# Binding the strand, loop and helix surface of an S24 family peptidase

The surface that the binder covers is formed by a strand near the target's C-terminus, an adjoining loop and a short helix near the N-terminus. The target is an S24 family peptidase from Alistipes putredinis, possibly just one domain of it. The binder, a 67-residue miniprotein, pairs its first strand with the target's strand and lays its first helix alongside. All structures and binding outcomes here are computer predictions, not measurements.

Target sequence: MTKFPEVSLAWLLTGEGQMFVDEKLCGVQIPFYQVDVESHITRLDELAPDREMVIPQLTGCDLAMLYNGKAMGCSIPSGSIVFLKKMTPEEIIPGLEYVIVCQKIITLRIVRTSERDSEWRLVAADRENFDDIFVKASDIEQVYQVVGKLEIKI

Starting binder: HSREIKEMKLTLRKKASPEERDEILQRMLEYMLELMGIEDESEADVIKSARQKNGITTLRVTLRRRN

Each variant is built from the best design so far and compared with it.

## The paired strand and the helix beside it

As long as it carries glutamine in place of Thr11 and lysine in place of Tyr31, the binder is predicted to fall far short of the starting design. Its Thr11 normally makes a backbone hydrogen bond with target Lys149, while its Tyr31 rests on target Val7, Ser8 and Trp11. The variant has no reliable pose. A charge may be unwelcome on that largely nonpolar patch, but either swap could be responsible.

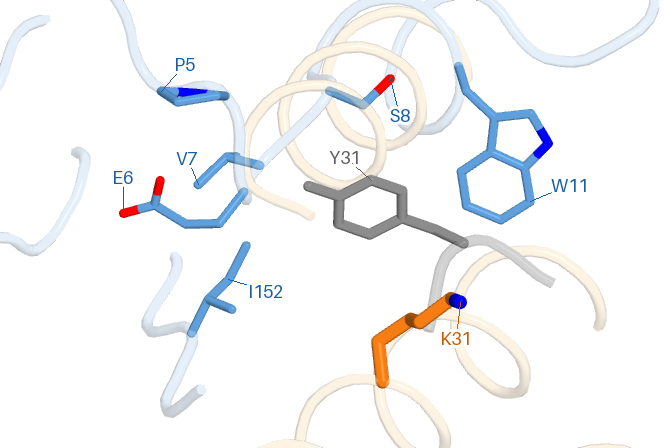
Lysine in place of binder Tyr31, overlaid on the earlier pose near target Val7, Ser8 and Trp11, with the old side chain gray, the new one orange and target residues blue. Here and below, any dashes link polar atoms that lie close in one sampled model; the text follows the consensus of the predictions, so the two can differ.

With glutamate in place of Leu10, predicted binding drops sharply. The binder's leucine lies against target Leu150, whereas the variant cannot be placed with confidence. The likely cause is the cost of taking a carboxylate out of water and setting it against hydrocarbon.

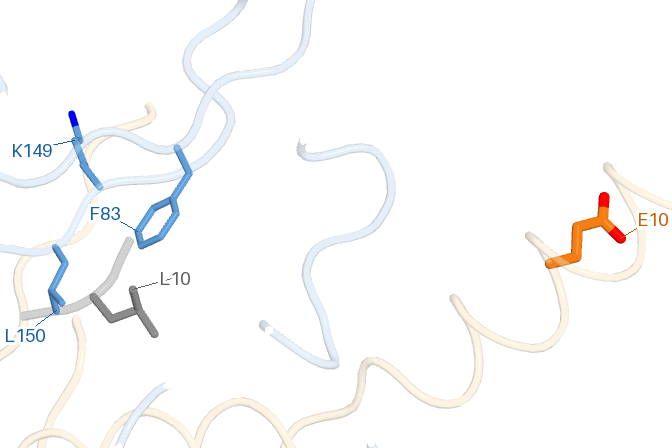
Glutamate in place of binder Leu10, overlaid on the earlier pose near target Phe83 and Leu150.

When arginine is modelled in place of Met8, the complex is strongly destabilized. The binder's methionine nestles among target Leu12, Leu150 and Ile152, none of which can offset a positive charge. That mismatch probably explains why no dependable pose emerges. The starting design remains the best so far.

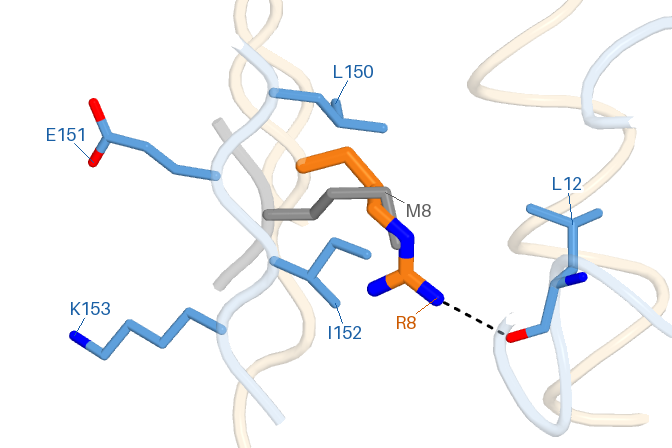
Arginine in place of binder Met8, near target Leu12, Leu150 and Ile152.

## The binder's loop and the adjoining helix

Given glutamine in place of Lys14 and asparagine in place of Glu30, the binder is expected to outbind the starting design. Its Lys14 leans on target Gln57 and hydrogen-bonds to that residue's backbone. The glutamine keeps the bond, adds hydrogen bonds with target Thr59, including its backbone, and settles against Leu58. Binder Asn30, meanwhile, gives up the glutamate's contact with target Trp11. An amide that both donates and accepts hydrogen bonds plausibly suits the target's loop, although neither swap is tested alone. Both are carried forward.

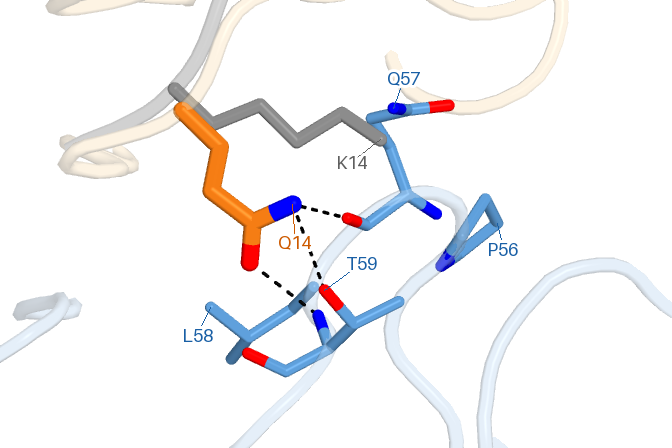
Glutamine in place of binder Lys14, beside target Gln57, Leu58 and Thr59.

For methionine in place of Tyr31, predicted binding stays about level. The binder's tyrosine, now on target Val7 and Ala10, gives way to a side chain touching target Leu12 and Met19. The pose shifts, and binder Glu20 gains a hydrogen bond to target Gln57. One nonpolar contact seems to substitute for another, and the swap is not kept.

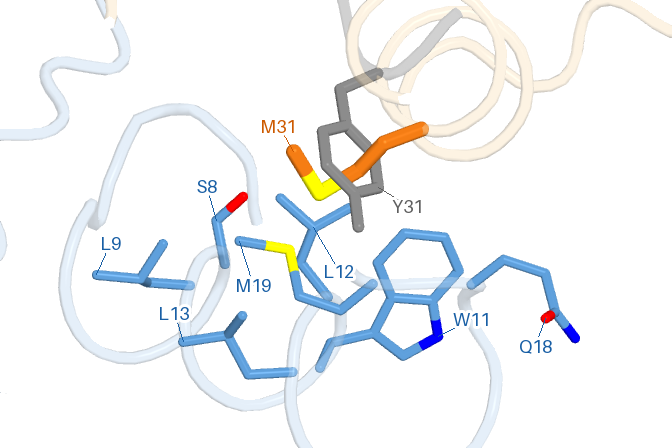
Methionine in place of binder Tyr31, near target Trp11, Leu12 and Met19.

Modelling tryptophan in place of Arg13 with aspartate in place of Leu35 leaves the complex far less stable. The tryptophan retains the arginine's backbone hydrogen bond and packing with target Val147, and also reaches Gly148. Binder Leu35 only grazes target Val7, the aspartate has no lasting contact, and the pose moves. These small changes do not explain so large a loss, though a bulky ring or a new charge on the helix might disturb the fit.

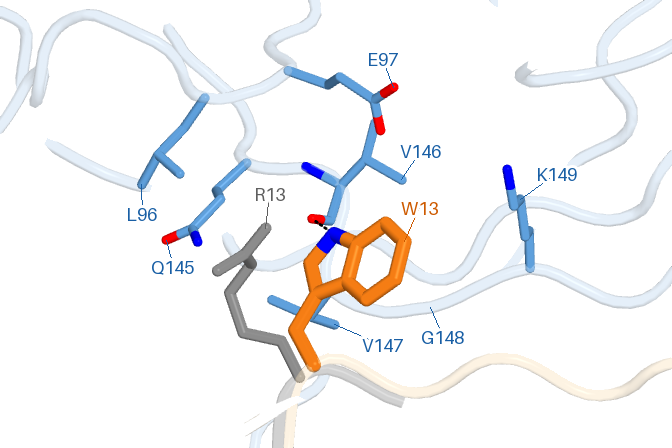
Tryptophan in place of binder Arg13, near target Val147 and Gly148.

With phenylalanine in place of Ala16, the binder is predicted to outperform the best design so far. The alanine touches only target Gln57, while the ring extends to Leu58 as well. Elsewhere, binder Leu10 and Ile24 gain contact with target Ile55, and binder Glu23 with target Pro56. The larger nonpolar group appears to seat the binder more snugly around this loop. The swap is carried forward.

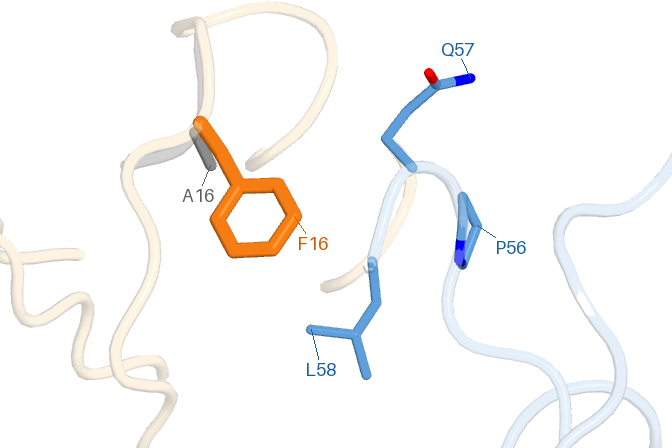
Phenylalanine in place of binder Ala16, beside target Pro56, Gln57 and Leu58.

## Along the binder's helix and strand

Lysine in place of Pro18 leaves computed binding essentially unchanged. Neither residue, early in the binder's helix, holds a contact with the target, which probably explains the tolerance. Binder Tyr31 picks up target Trp11 to no evident benefit, and the proline stays.

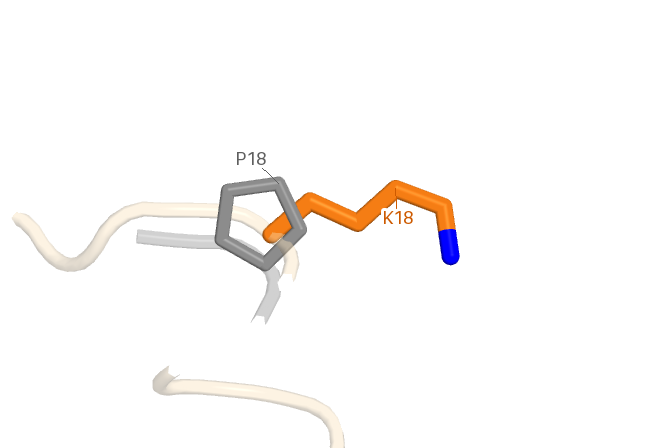
Lysine in place of binder Pro18, with no target residue near enough to be drawn.

When aspartates are modelled in place of Glu23 and Glu34, the complex is largely unaffected. The shorter side chain at binder position 23 only brushes target Pro56, on which the glutamate rests, and position 34 stays clear of the target either way. Both charges are preserved, and the weakened contact seems to matter little. Neither swap is adopted.

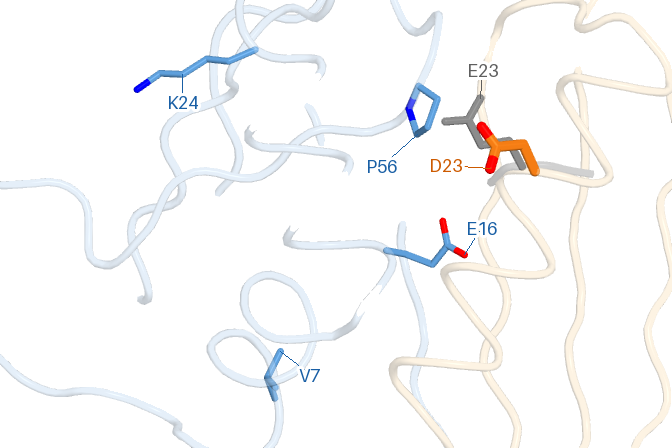
Aspartate in place of binder Glu23, near target Pro56 and Lys24.

A binder with isoleucine in place of Thr11 and valine in place of Ile24 is expected to underperform the best design so far. Its position 11 keeps the backbone bond and packing with target Lys149, and its position 24 still meets target Ile55 and Pro56. The contacts therefore leave the decline unexplained. Losing the hydroxyl beside a lysine, or filling less space against the loop, could contribute.

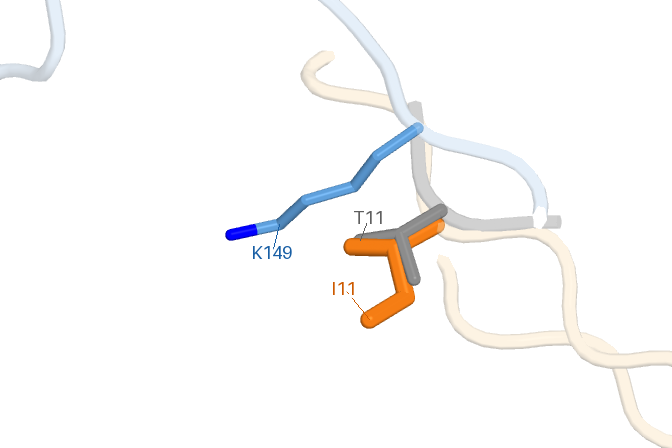
Isoleucine in place of binder Thr11, beside target Lys149.

With arginine in place of Lys9 and leucine in place of Tyr31, predicted binding holds steady. The arginine preserves the lysine's backbone bond and packing with target Glu151 and adds a salt bridge to it. The leucine lies on target Leu13, as the tyrosine does in the best design so far. Each swap keeps the broad character of its position, and the pair brings no net gain, so it is set aside.

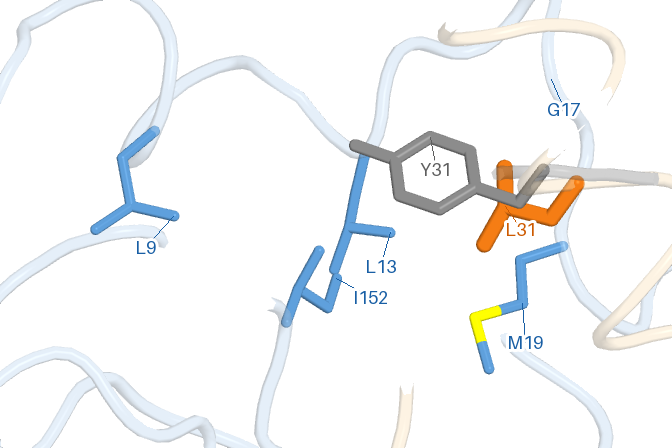
Leucine in place of binder Tyr31, near target Leu9, Leu13 and Met19.

When methionine in place of Tyr31 is modelled again, now with binder Phe16 present, the complex is about as stable as without the swap. The pose shifts, and the tyrosine's contact with target Leu13 is exchanged for glancing ones with Leu150 and Ile152. Such changeable partners suggest that this position needs no precise fit. The tyrosine is retained.

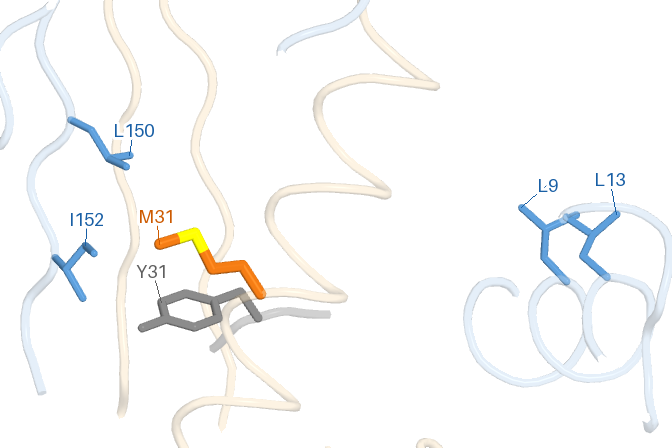
Methionine in place of binder Tyr31, near target Leu13, Leu150 and Ile152.

## The strand–loop junction and the interface margins

As long as tyrosines stand in place of Arg13 and Phe16, the binder is predicted to trail the best design so far. Its Tyr13 keeps the arginine's contacts with target Val147, adds packing on Val146 and Lys149, and hydrogen-bonds to Glu97 and Lys149. Its Tyr16, however, loses target Gln57 and scarcely reaches Leu58, and the contacts with Ile55 and Pro56 that arrived with phenylalanine disappear. The hydroxyl at position 16 may unseat the ring, though the paired swaps prevent a firm attribution.

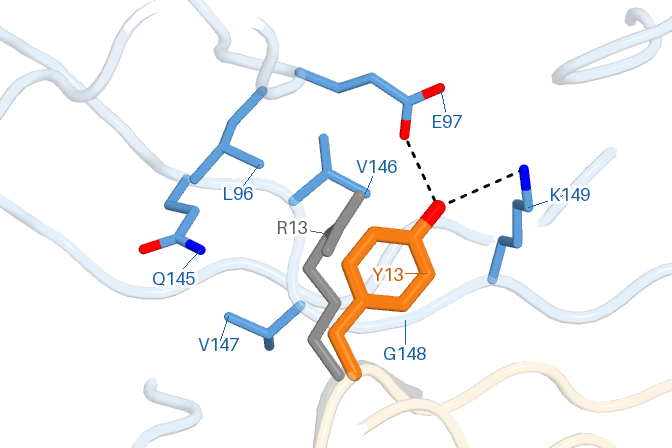
Tyrosine in place of binder Arg13, near target Glu97, Val146, Val147 and Lys149.

For glutamate in place of Ile5 together with asparagine in place of Leu12, computed binding falls steeply. Binder position 5 merely skims the target around Lys153 in either form. Binder Leu12 sits against target Ile55 and Leu58, whereas the asparagine makes only faint contact with Leu58, Val147 and Gly148. Binder Leu10 and Ile24 also lose target Ile55, and binder Phe16 loses target Leu58. A polar amide loosening this hydrophobic cluster is the likelier, though unproven, cause.

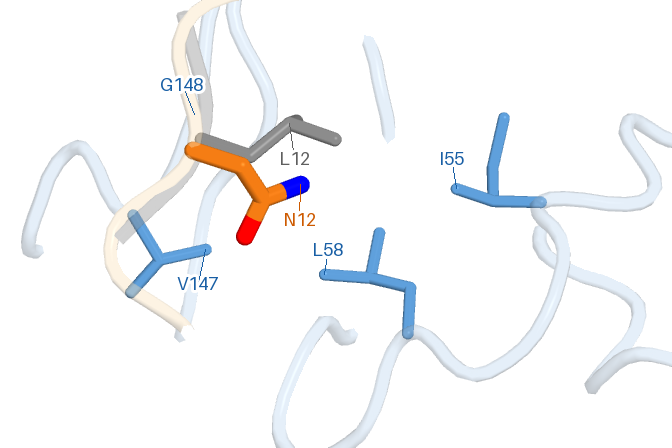
Asparagine in place of binder Leu12, near target Ile55, Leu58, Val147 and Gly148.

When aspartate alone is modelled in place of Glu34, stability hardly changes. The binder's glutamate has no persistent partner, and the aspartate just grazes target Leu13. The position appears peripheral, and the swap is not kept.

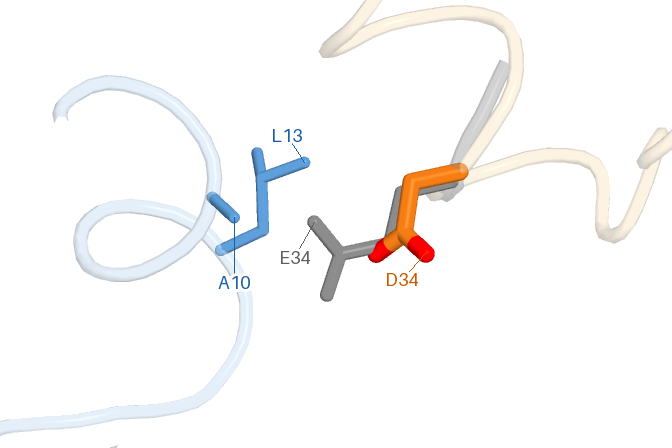
Aspartate in place of binder Glu34, near target Ala10 and Leu13.

With valine in place of Leu12, the binder is expected to bind less well than the best design so far. The valine keeps target Leu58 and touches Gly148 but no longer reaches Ile55, and binder Arg13 stops packing against target Val147. Since valine is also nonpolar, the loss suggests that this site needs leucine's length and shape as well.

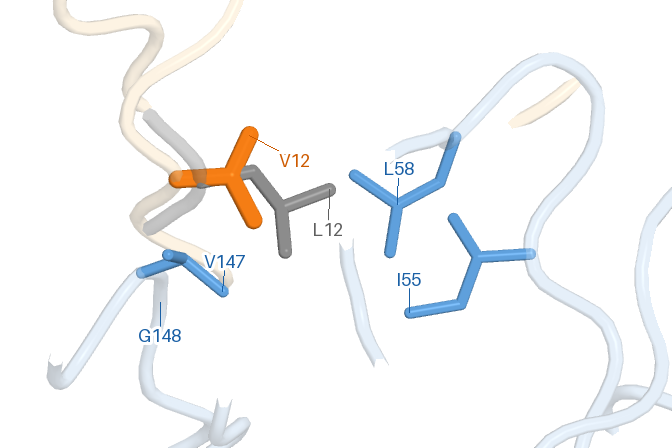
Valine in place of binder Leu12, near target Ile55, Leu58 and Gly148.

## What the target asks of a binder

The best design overall has glutamine in place of Lys14, phenylalanine in place of Ala16 and asparagine in place of Glu30. It has a confidently modelled interface and is predicted to bind far better than the starting design.

Final binder: HSREIKEMKLTLRQKFSPEERDEILQRMLNYMLELMGIEDESEADVIKSARQKNGITTLRVTLRRRN

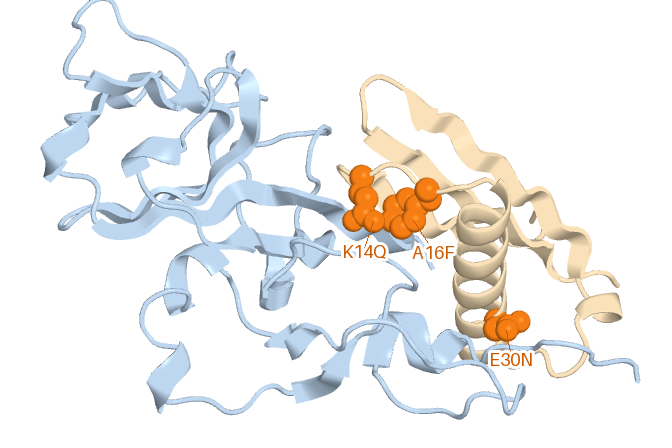
The final complex, with the target pale blue, the binder pale orange and side chains that differ from the start shown as orange spheres.

The predictions favor a binder strand whose residues 7, 9, 11 and 13 pair through their backbones with target Lys153, Glu151, Lys149 and Val147. The side chains between them should be hydrophobic: binder Met8 against target Leu150 and Ile152, binder Leu10 against target Ile55, Phe83 and Leu150, and binder Leu12 against target Ile55 and Leu58. At the target's loop from Gln57 to Thr59, they favor phenylalanine at binder position 16 and, less certainly, a hydrogen-bonding glutamine at 14.

Binder positions 18, 23 and 34 tolerate the swaps tried, and position 31 accepts tyrosine, methionine or leucine. The clearest things to avoid are a charge at 8 or 10 and a shorter side chain at 12. Replacements for binder Thr11, Arg13, Ile24 and Leu35, like lysine at 31 and tyrosine at 16, are disfavored only in paired swaps, so the case against each is more tentative.